Reshaping a minibinder for a bacterial RNA 2',3'-cyclic phosphodiesterase

Our target was a bacterial RNA 2',3'-cyclic phosphodiesterase, an enzyme that opens cyclic phosphates at the ends of RNA.

Target sequence: MVLGKICCFIAIEIPTDIKCQLASTQKKNQRNELSWVQSENIHLTVKFVGYVSQSDQPKIEKQLIEISNQQSPFILRVGDLGAFPNFFRPRVIWASIKNGKEVSDLSLRINKALEVIGYLPEKRQFVPHITLARVHTPVNLQKLAHYQLPKNLSIAVNHISLMQSQLLSSGAVYDRLSLFSFASA

The site lay mostly across the target's strands, which offered aromatic residues such as Phe9, Phe48 and Phe84 and polar ones such as Thr45 and Thr131. Histidines and arginines, in these strands and the surrounding loops, completed it. Against this we had a 68-residue minibinder, which met the site with three helices and nearby loops.

Starting binder: MKEISKEEEKILREFADDIGLSFSDFMFLMAGGMAKKMFKSFEKDNPKPGKKIKKKYKKYPFLRFLFE

Structure prediction before any mutation:
């Protein structure tokens, strides 16, 4: 008997109150060309790990325990809307992170630790962001660049989570496999 | 989306880079069933790069759904 691999990513979970404020942005800007991320699926990805075997999962978790034990809690400040690659022909619409250095440093440490056990780092520069919509039909959304998110949205980050991603007939479903608390300050 | 091998993952990482997305963002599009629509959008906006990418990757059976 062999258990199949599971699709995993490492994320900062977004508090319900912040998700609610982001949802008002989604509601006000609905368009046929966009698929807005469901509230329960809103997160900040620190690393997409990929497909993980049963034997590798404990190795990943051990690395995350070691990293989280050395990480102090920090605050993320949500910035303005952004788009990849740009608002003229976007594929992803997201909320930016104003003070991304701490989460970027954390992502780098995770990438280095997991590379040792065979999980490749991203080649592209890590840009911390919260995905709000995915674009499936060509559209110019430059007017959306002027939309103002609520000011002073802050996220207290005191843990990271190992998440499983599954594609069901109802859409993507994310489940937390493990939670890794940061060290007290 | 079904389980992928390490060889297939390496190819997907190259594909994501060629279309200007992080591997993470591309894999979330894959997991949401939107990767085909996304590539059609990319190809419409970038015809020459899109043709080059299609030619490069259509040889991989697990990616052919993106091009049809």
């Amino acid at each position: 008997m062999v258990l199949g691999k599971i699709c995993c990513f490492i994320a900062i979970e977004i508090p319900t109150d912040i998700k609610c404020q982001l949802a008002s942005t989604q509601k006000k800007n609905q368009r046929n060309e966009l698929s807005w991320v469901q509230s329960e699926n809103i997160h900040l990805t620190v690393k997409f790990v990929g497909y993980v075997s049963q034997s590798d999962q404990p190795k990943i978790e051990k690395q995350l325990i070691e990293i989280s034990n050395q990480q102090s809690p920090f605050i993320l400040r949500v910035g303005d809307l952004g788009a990849f690659p740009n608002f003229f022909r976007p594929r992803v619409i997201w909320a930016s992170i104003k003070n991304g250095k701490e989460v970027s440093d954390l992502s780098l440490r995770i990438n280095k630790a997991l590379e040792v056990i065979g999980y490749l780092p991203e080649k592209r520069q890590f840009v911390p962001h919260i995905t709000l919509a995915r674009v499936h039909t060509p559209v110019n959304l430059q007017k959306l660049a002027h939309y103002q998110l609520p000011k002073n949205l802050s996220i207290a980050v005191n843990h990271i989570s190992l998440m499983q991603s599954q594609l069901l007939s109802s859409g993507a479903v994310y489940d937390r496999l493990s939670l890794f608390s940061f060290a007290s300050a | 989306m079904k389980e992928i091998s390490k060889e297939e993952e390496k190819i997907l990482r190259e594909f994501a880079d060629d279309i200007g997305l992080s591997f993470s963002d591309f894999m979330f599009l894959m997991a949401g069933g939107m990767a085909k629509k996304m590539f059609k959008s990319f190809e419409k906006d970038n015809p020459k790069p899109g043709k080059k990418i299609k030619k490069k990757y259509k040889k991989y059976p697990f990616l052919r759904f993106l091009f049809e």

All the structures and outcomes here were predicted by a structural model, and none was verified by measurement. A script chose the swaps, always in the binder and always on the best design so far.

Variant 1. Together, Leu21Ile, Phe28Leu, Asp45Glu and Phe65Tyr were expected to raise affinity for the target. Ile21, in a binder loop, kept leucine's contact with target Arg91 and added Phe84. In helix 2, the smaller Leu28 still met target Phe9, Phe48 and Tyr174 but let go of His43 and Thr45. Glu45, in helix 3, preserved the salt bridge to target Arg89 and reached Pro138, while loop position 65 made no lasting contact either way. Binder Asp25 also gained a hydrogen bond to target Thr131. No single swap could take the credit, and all four were carried forward.

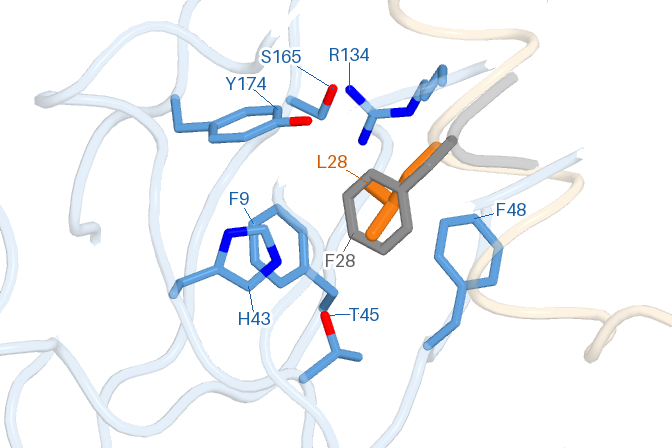
Phe28Leu near target Phe9, His43, Thr45 and Phe48, with the old side chain gray, the new one orange and target residues blue. In every panel, a dashed line is a polar contact in that particular model; the description keeps to bonds found in a majority of the models.

Variant 2. With Ser22Tyr, the predicted interaction lost a great deal of strength against the best design so far. The serine, in the loop before helix 2, had only grazed target Glu122 and Arg124. With tyrosine the model could not place the binder reliably, perhaps because the ring needed more room than this corner offered. Serine stayed.

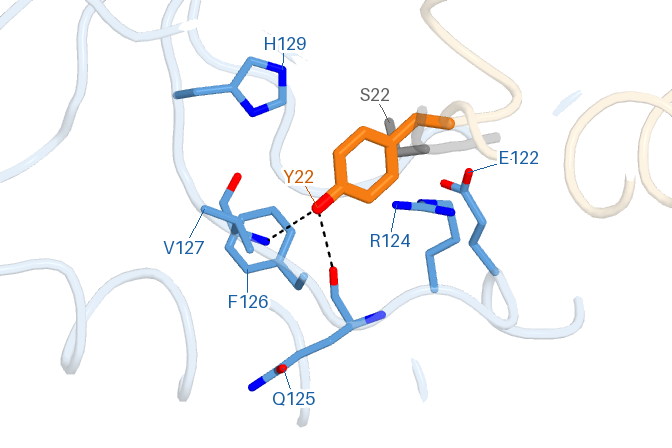
Ser22Tyr near target Glu122, Arg124 and His129.

Variant 3. The Met38Ala variant looked, in the model, like a far worse binder. From helix 3, the methionine had lain against target Arg91 and His136, and with alanine no dependable arrangement emerged. A methyl group probably could not fill the space that the long, flexible side chain had occupied, so we kept methionine.

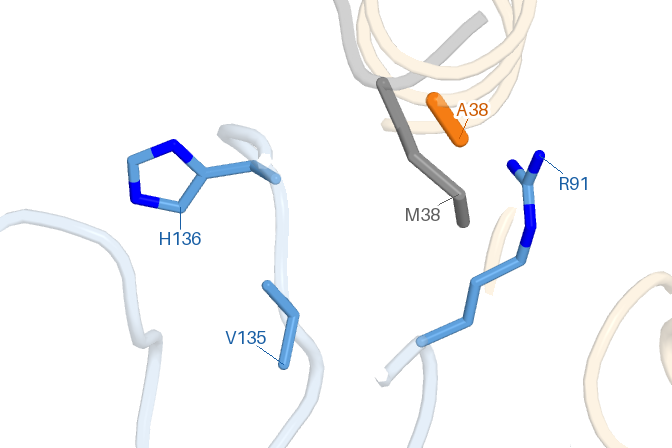
Met38Ala laid onto the earlier design's pose, with target Arg91, Val135 and His136.

Variant 4. The Ser22Thr variant was predicted to be the stronger binder. Where serine had merely brushed target Glu122 and Arg124, threonine rested against Phe84, and neighbouring binder Ile21 picked up target Val92, although a few hydrogen bonds were lost elsewhere. One extra methyl group seemed enough to reach the aromatic ring without the bulk of tyrosine. Thr22 was carried forward.

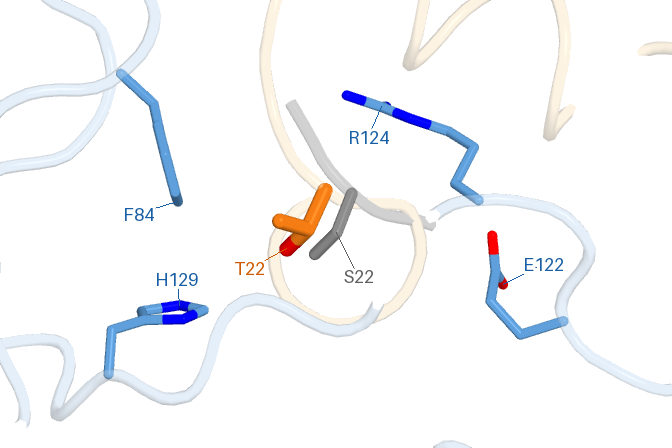
Ser22Thr with target Phe84, Glu122, Arg124 and His129.

Variant 5. For Ser24Glu, the predicted outcome was a loss of affinity. This helix 2 serine had hardly met target Thr45 and Phe48, whereas glutamate pressed against both and hydrogen-bonded to His43 and Thr45. But the binder shifted, and despite some new contacts, its Asp17 lost a salt bridge to target Arg124 and its Ile19 left Arg91. The local gain apparently cost more elsewhere, and serine stayed.

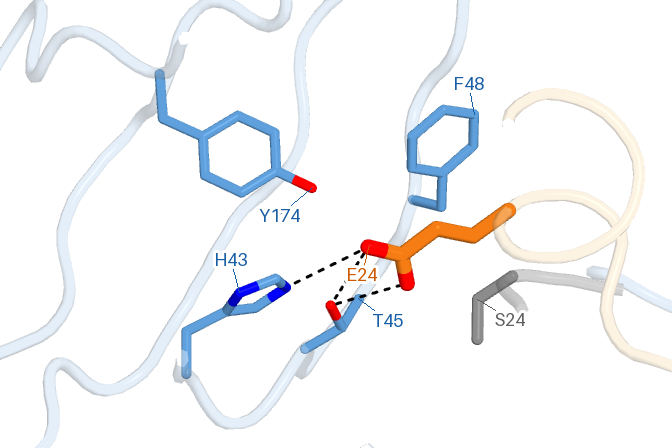
Ser24Glu with target His43, Thr45, Phe48 and Tyr174.

Variant 6. Asp17Val was expected to lower affinity sharply. The aspartate, in helix 1, had formed a salt bridge with target Arg124. Valine still touched the arginine but could not pair with its charge, and binder Ile19 and Phe42 lost contacts as well. The missing charge was a likely cause, and the swap was dropped.

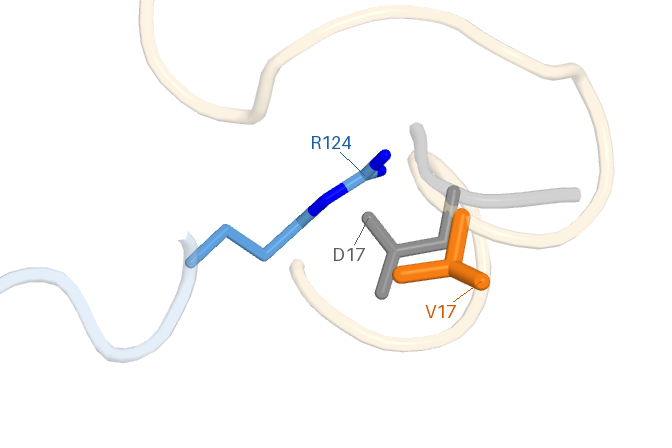
Asp17Val beside target Arg124.

Variant 7. The modelled interaction of the Asp17Ser variant was far weaker than that of the best design so far. Serine touched target Arg124 and even hydrogen-bonded to it, but the salt bridge was gone. Taken with valine, this suggested that the position needed a negative charge, and that a neutral hydrogen bond was no substitute. Aspartate remained.

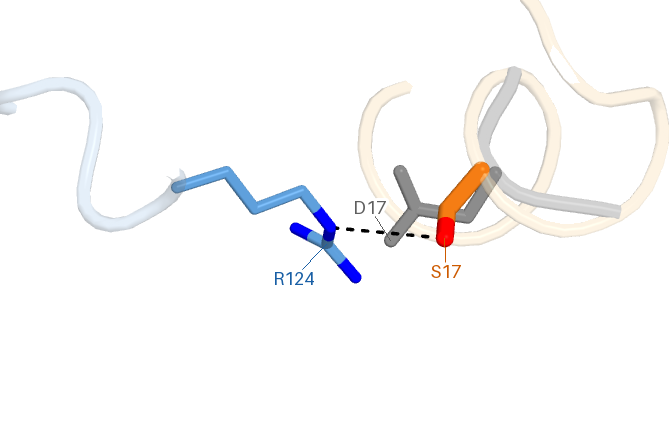
Asp17Ser beside target Arg124.

Variant 8. The Gly32Ala variant looked like a better binder in the prediction. The glycine, in helix 2, had skimmed target Leu167 and Ala172, and alanine added only a faint touch of Arg134. Elsewhere, binder Asp25 settled against target His129, and binder Met34 against Arg134. Such light contact explained little, but alanine favors helices more than glycine does and may have steadied this one. Ala32 was carried forward.

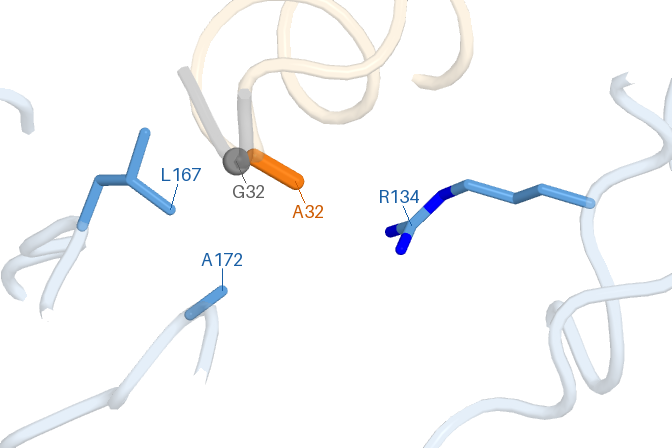
Gly32Ala with target Arg134, Leu167 and Ala172.

Variant 9. The Glu45Tyr variant was predicted to be neither stronger nor weaker. Tyrosine gave up the salt bridge to target Arg89 but still lay against Arg89 and Pro138, and binder Asn46 gained a hydrogen bond to target Arg91. This charge pair thus seemed more replaceable than the one at binder position 17. With nothing gained, glutamate stayed.

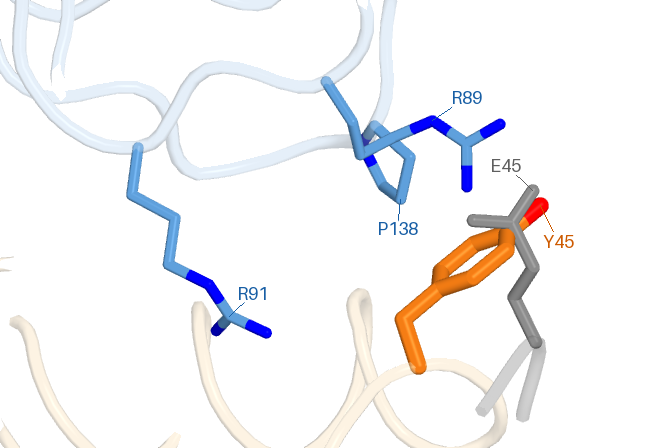
Glu45Tyr with target Arg89, Arg91 and Pro138, the old binder laid onto the new pose.

Variant 10. For Lys37Val, the prediction was essentially no change in affinity. Both side chains leaned from helix 3 onto target His136, so that contact appeared to need neither the length nor the charge of lysine. The swap was not kept.

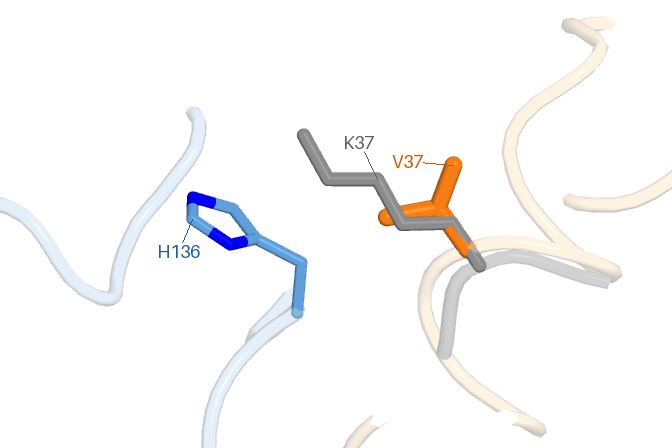
Lys37Val beside target His136.

Variant 11. Met1Ile, Lys6Val, Met27Tyr and Ala32Met together were expected to lower affinity greatly. Binder Met1, at the chain's tip, had touched target Phe48 and Gly50, and Lys6, in helix 1, had brushed Leu120. In helix 2, Met27 had rested on target Phe48 and Ala32 had sat near Leu167. The model now found no convincing placement. Two larger side chains on helix 2 may have crowded the interface, but the swaps could not be separated, and none was kept.

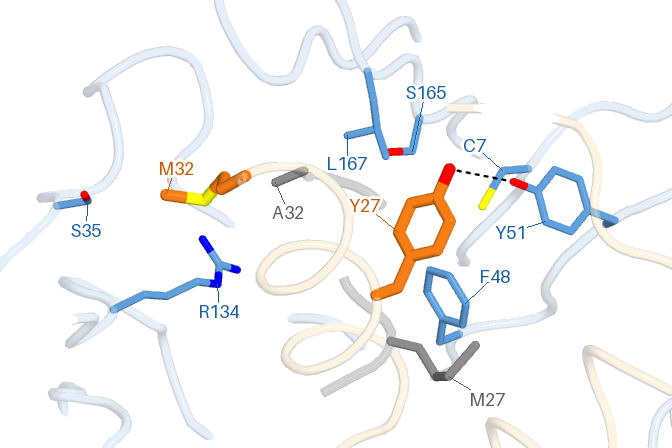
Met27Tyr and Ala32Met with target Phe48, Tyr51, Arg134 and Leu167.

Variant 12. With Met1Glu, Asp25Ser, Phe42Tyr and Glu45Gln, the predicted interaction lost much of its strength. Asp25, in helix 2, had hydrogen-bonded to target His129 and Thr131, and Phe42, in helix 3, had covered target Arg91 and the stretch from Val135 to Pro138. Binder Met1 had met target Phe48, and binder Glu45 had paired with Arg89. No trustworthy complex was left to inspect. Removing the Asp25 carboxylate was a plausible cause, though untested alone, and all four swaps were dropped.

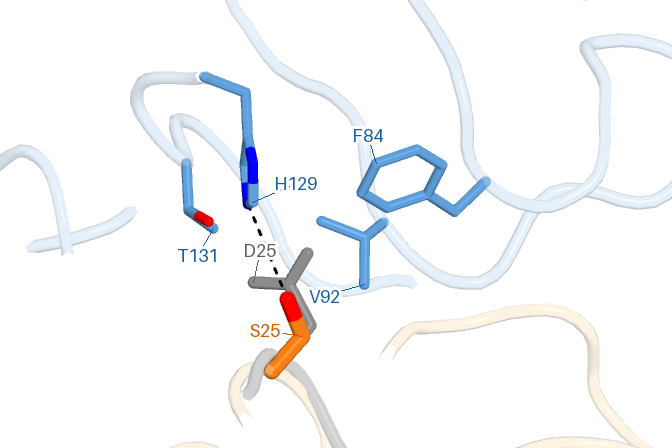
Asp25Ser with target Phe84, Val92, His129 and Thr131.

Variant 13. The variant combining Ile21Leu, Ser24Glu, Ala32Gly and Phe42Leu looked like a much worse binder in the model. Leu21 kept target Arg91 but lost Phe84 and Val92, Gly32 made no lasting contact, and Leu42 only skimmed Arg91. Glu24 again hydrogen-bonded to target His43 and Thr45, and again the binder shifted, this time with Thr22 leaving target Phe84 and Asp25 leaving His129. Glu24 and Gly32 had each compared poorly before, so both may have contributed. Nothing was carried forward.

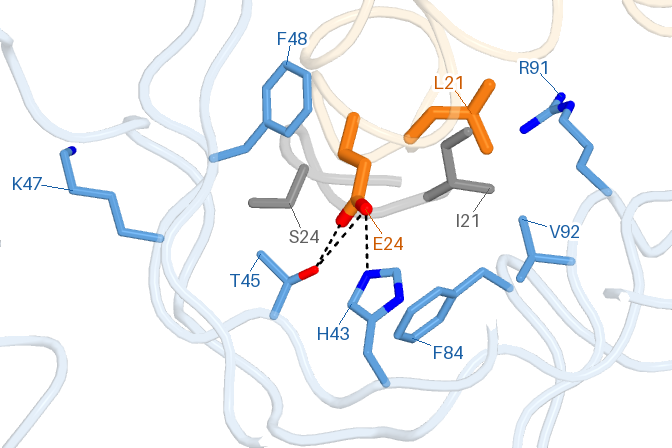
Ser24Glu and Ile21Leu with target His43, Thr45, Phe48, Phe84, Arg91 and Val92.

Variant 14. The Ala31Glu variant was predicted to be by far the weaker binder. This helix 2 alanine had been in light contact with target Cys7, Ser165 and Leu167, and glutamate left the binder's position uncertain. A larger, charged group probably fitted badly among these uncharged neighbours. Alanine stayed.

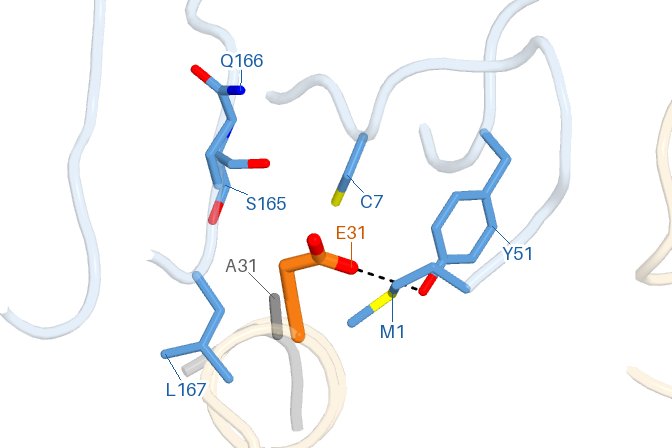
Ala31Glu with target Cys7, Tyr51, Ser165 and Leu167.

Variant 15. For Phe42Lys, the predicted outcome was about the same affinity. The ring had spread across target Arg91 and Val135 through Pro138, whereas lysine held no lasting contact. Binder Glu45 also lost its salt bridge, while the backbone of binder Ile19 gained a hydrogen bond to target Arg91. The contacts did not readily explain this tolerance, a reminder that a well-connected residue need not be essential. Phenylalanine was retained.

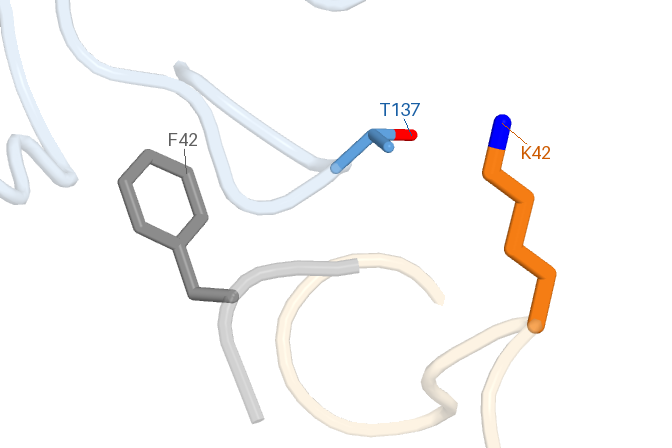
Phe42Lys near target Thr137, the old binder laid onto the new pose.

Variant 16. Lys2His, Thr22Ile, Leu28Glu and Phe42Lys together were expected to lower affinity severely. Lys2, in the binder's opening loop, had formed a salt bridge with target Asp56. Binder Thr22 had met target Phe84, and binder Leu28 had nestled against Phe9, Thr45 and Phe48. The model gave no reliable placement. Since Phe42Lys alone had been tolerated, suspicion fell on the others, especially the charge introduced among aromatic rings at position 28, though that remained an inference. None was kept.

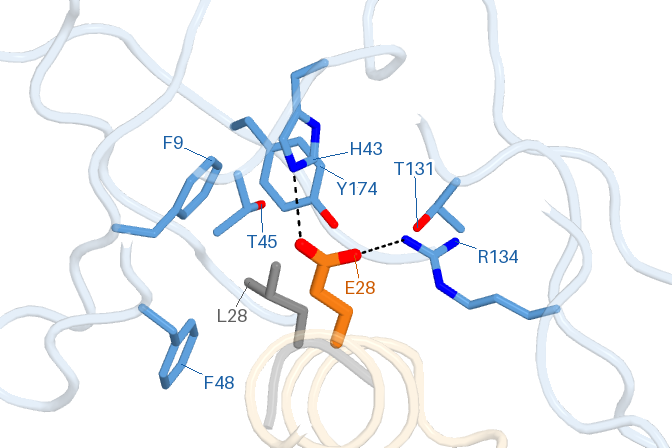
Leu28Glu with target Phe9, His43, Thr45 and Phe48.

Variant 17. The modelled interaction of the Gly20Asn variant fell far below that of the best design so far. The glycine, in the loop after helix 1, had just reached target Phe84 and Pro85. Asparagine sat against Pro85 and hydrogen bonds appeared elsewhere, but binder Ile21 lost target Val92, and binder Arg13 lost its salt bridge to Glu122. The turn may have depended on glycine's small size or backbone freedom, and glycine stayed.

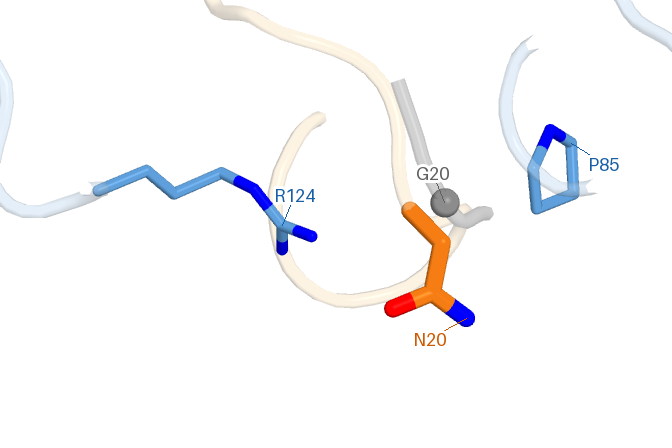
Gly20Asn with target Pro85 and Arg124.

Variant 18. The Lys37Gln variant looked like a better binder in the prediction. Glutamine lay against target His136 just as lysine had. Farther off, binder Arg13 settled against target Glu122, binder Phe23 against Phe48, and the backbone of binder Ile19 hydrogen-bonded to Arg91. Removing a positive charge could not be the whole reason, since valine had done that without benefit. Glutamine may have suited the helix better than valine, but the local contacts did not settle it. Gln37 was kept.

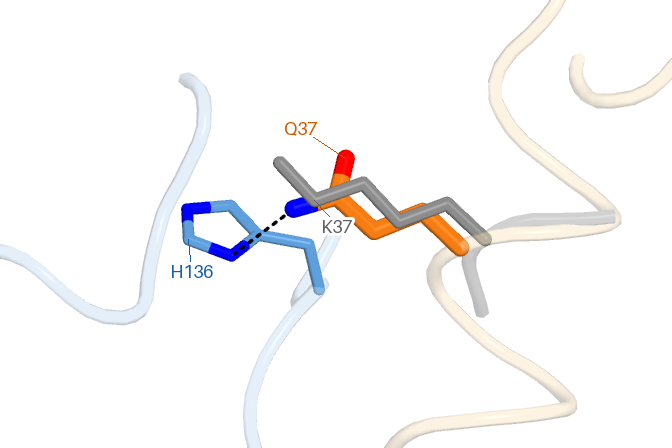
Lys37Gln beside target His136.

That variant was the best overall, carrying Leu21Ile, Ser22Thr, Phe28Leu, Gly32Ala, Lys37Gln, Asp45Glu and Phe65Tyr. It was predicted to bind far better than the start, with a confidently modelled interface.

Final binder: MKEISKEEEKILREFADDIGITFSDFMLLMAAGMAKQMFKSFEKENPKPGKKIKKKYKKYPFLRYLFE

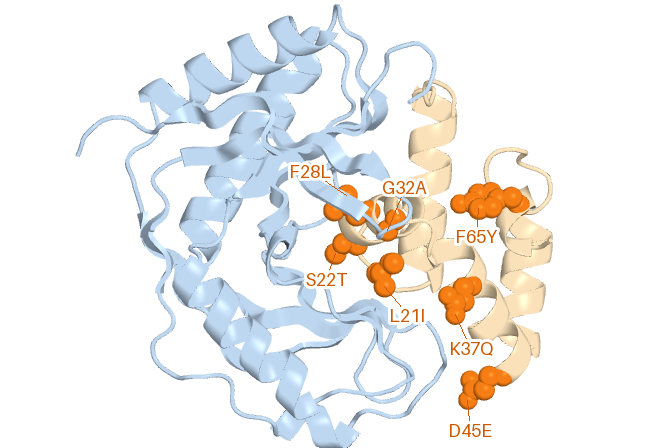
The whole final complex, with the target pale blue, the binder pale orange and side chains that differ from the start as orange spheres.

So what did this target want from a binder? The predictions favored a negative charge at binder position 17, facing target Arg124, and a long nonpolar side chain at 38, against Arg91. They favored a compact loop of Gly20, Ile21 and Thr22 beside target Phe84. In helix 2, the best design set hydrophobic Phe23, Met27 and Leu28 against target Phe48, and Asp25 against His129 and Thr131, although none of these was tested alone. Small residues were preferred around them, serine at 24 and alanine at 31 and 32. Helix 3 was more forgiving at 37, 42 and 45, with glutamine the best choice tried at 37.

The predictions argued against neutralizing binder position 17, trimming 38 to alanine, replacing the glycine at 20, putting a large ring at 22, or adding glutamate at 24 or 31. Above all, they warned against new local contacts that came at the cost of the binder's overall fit.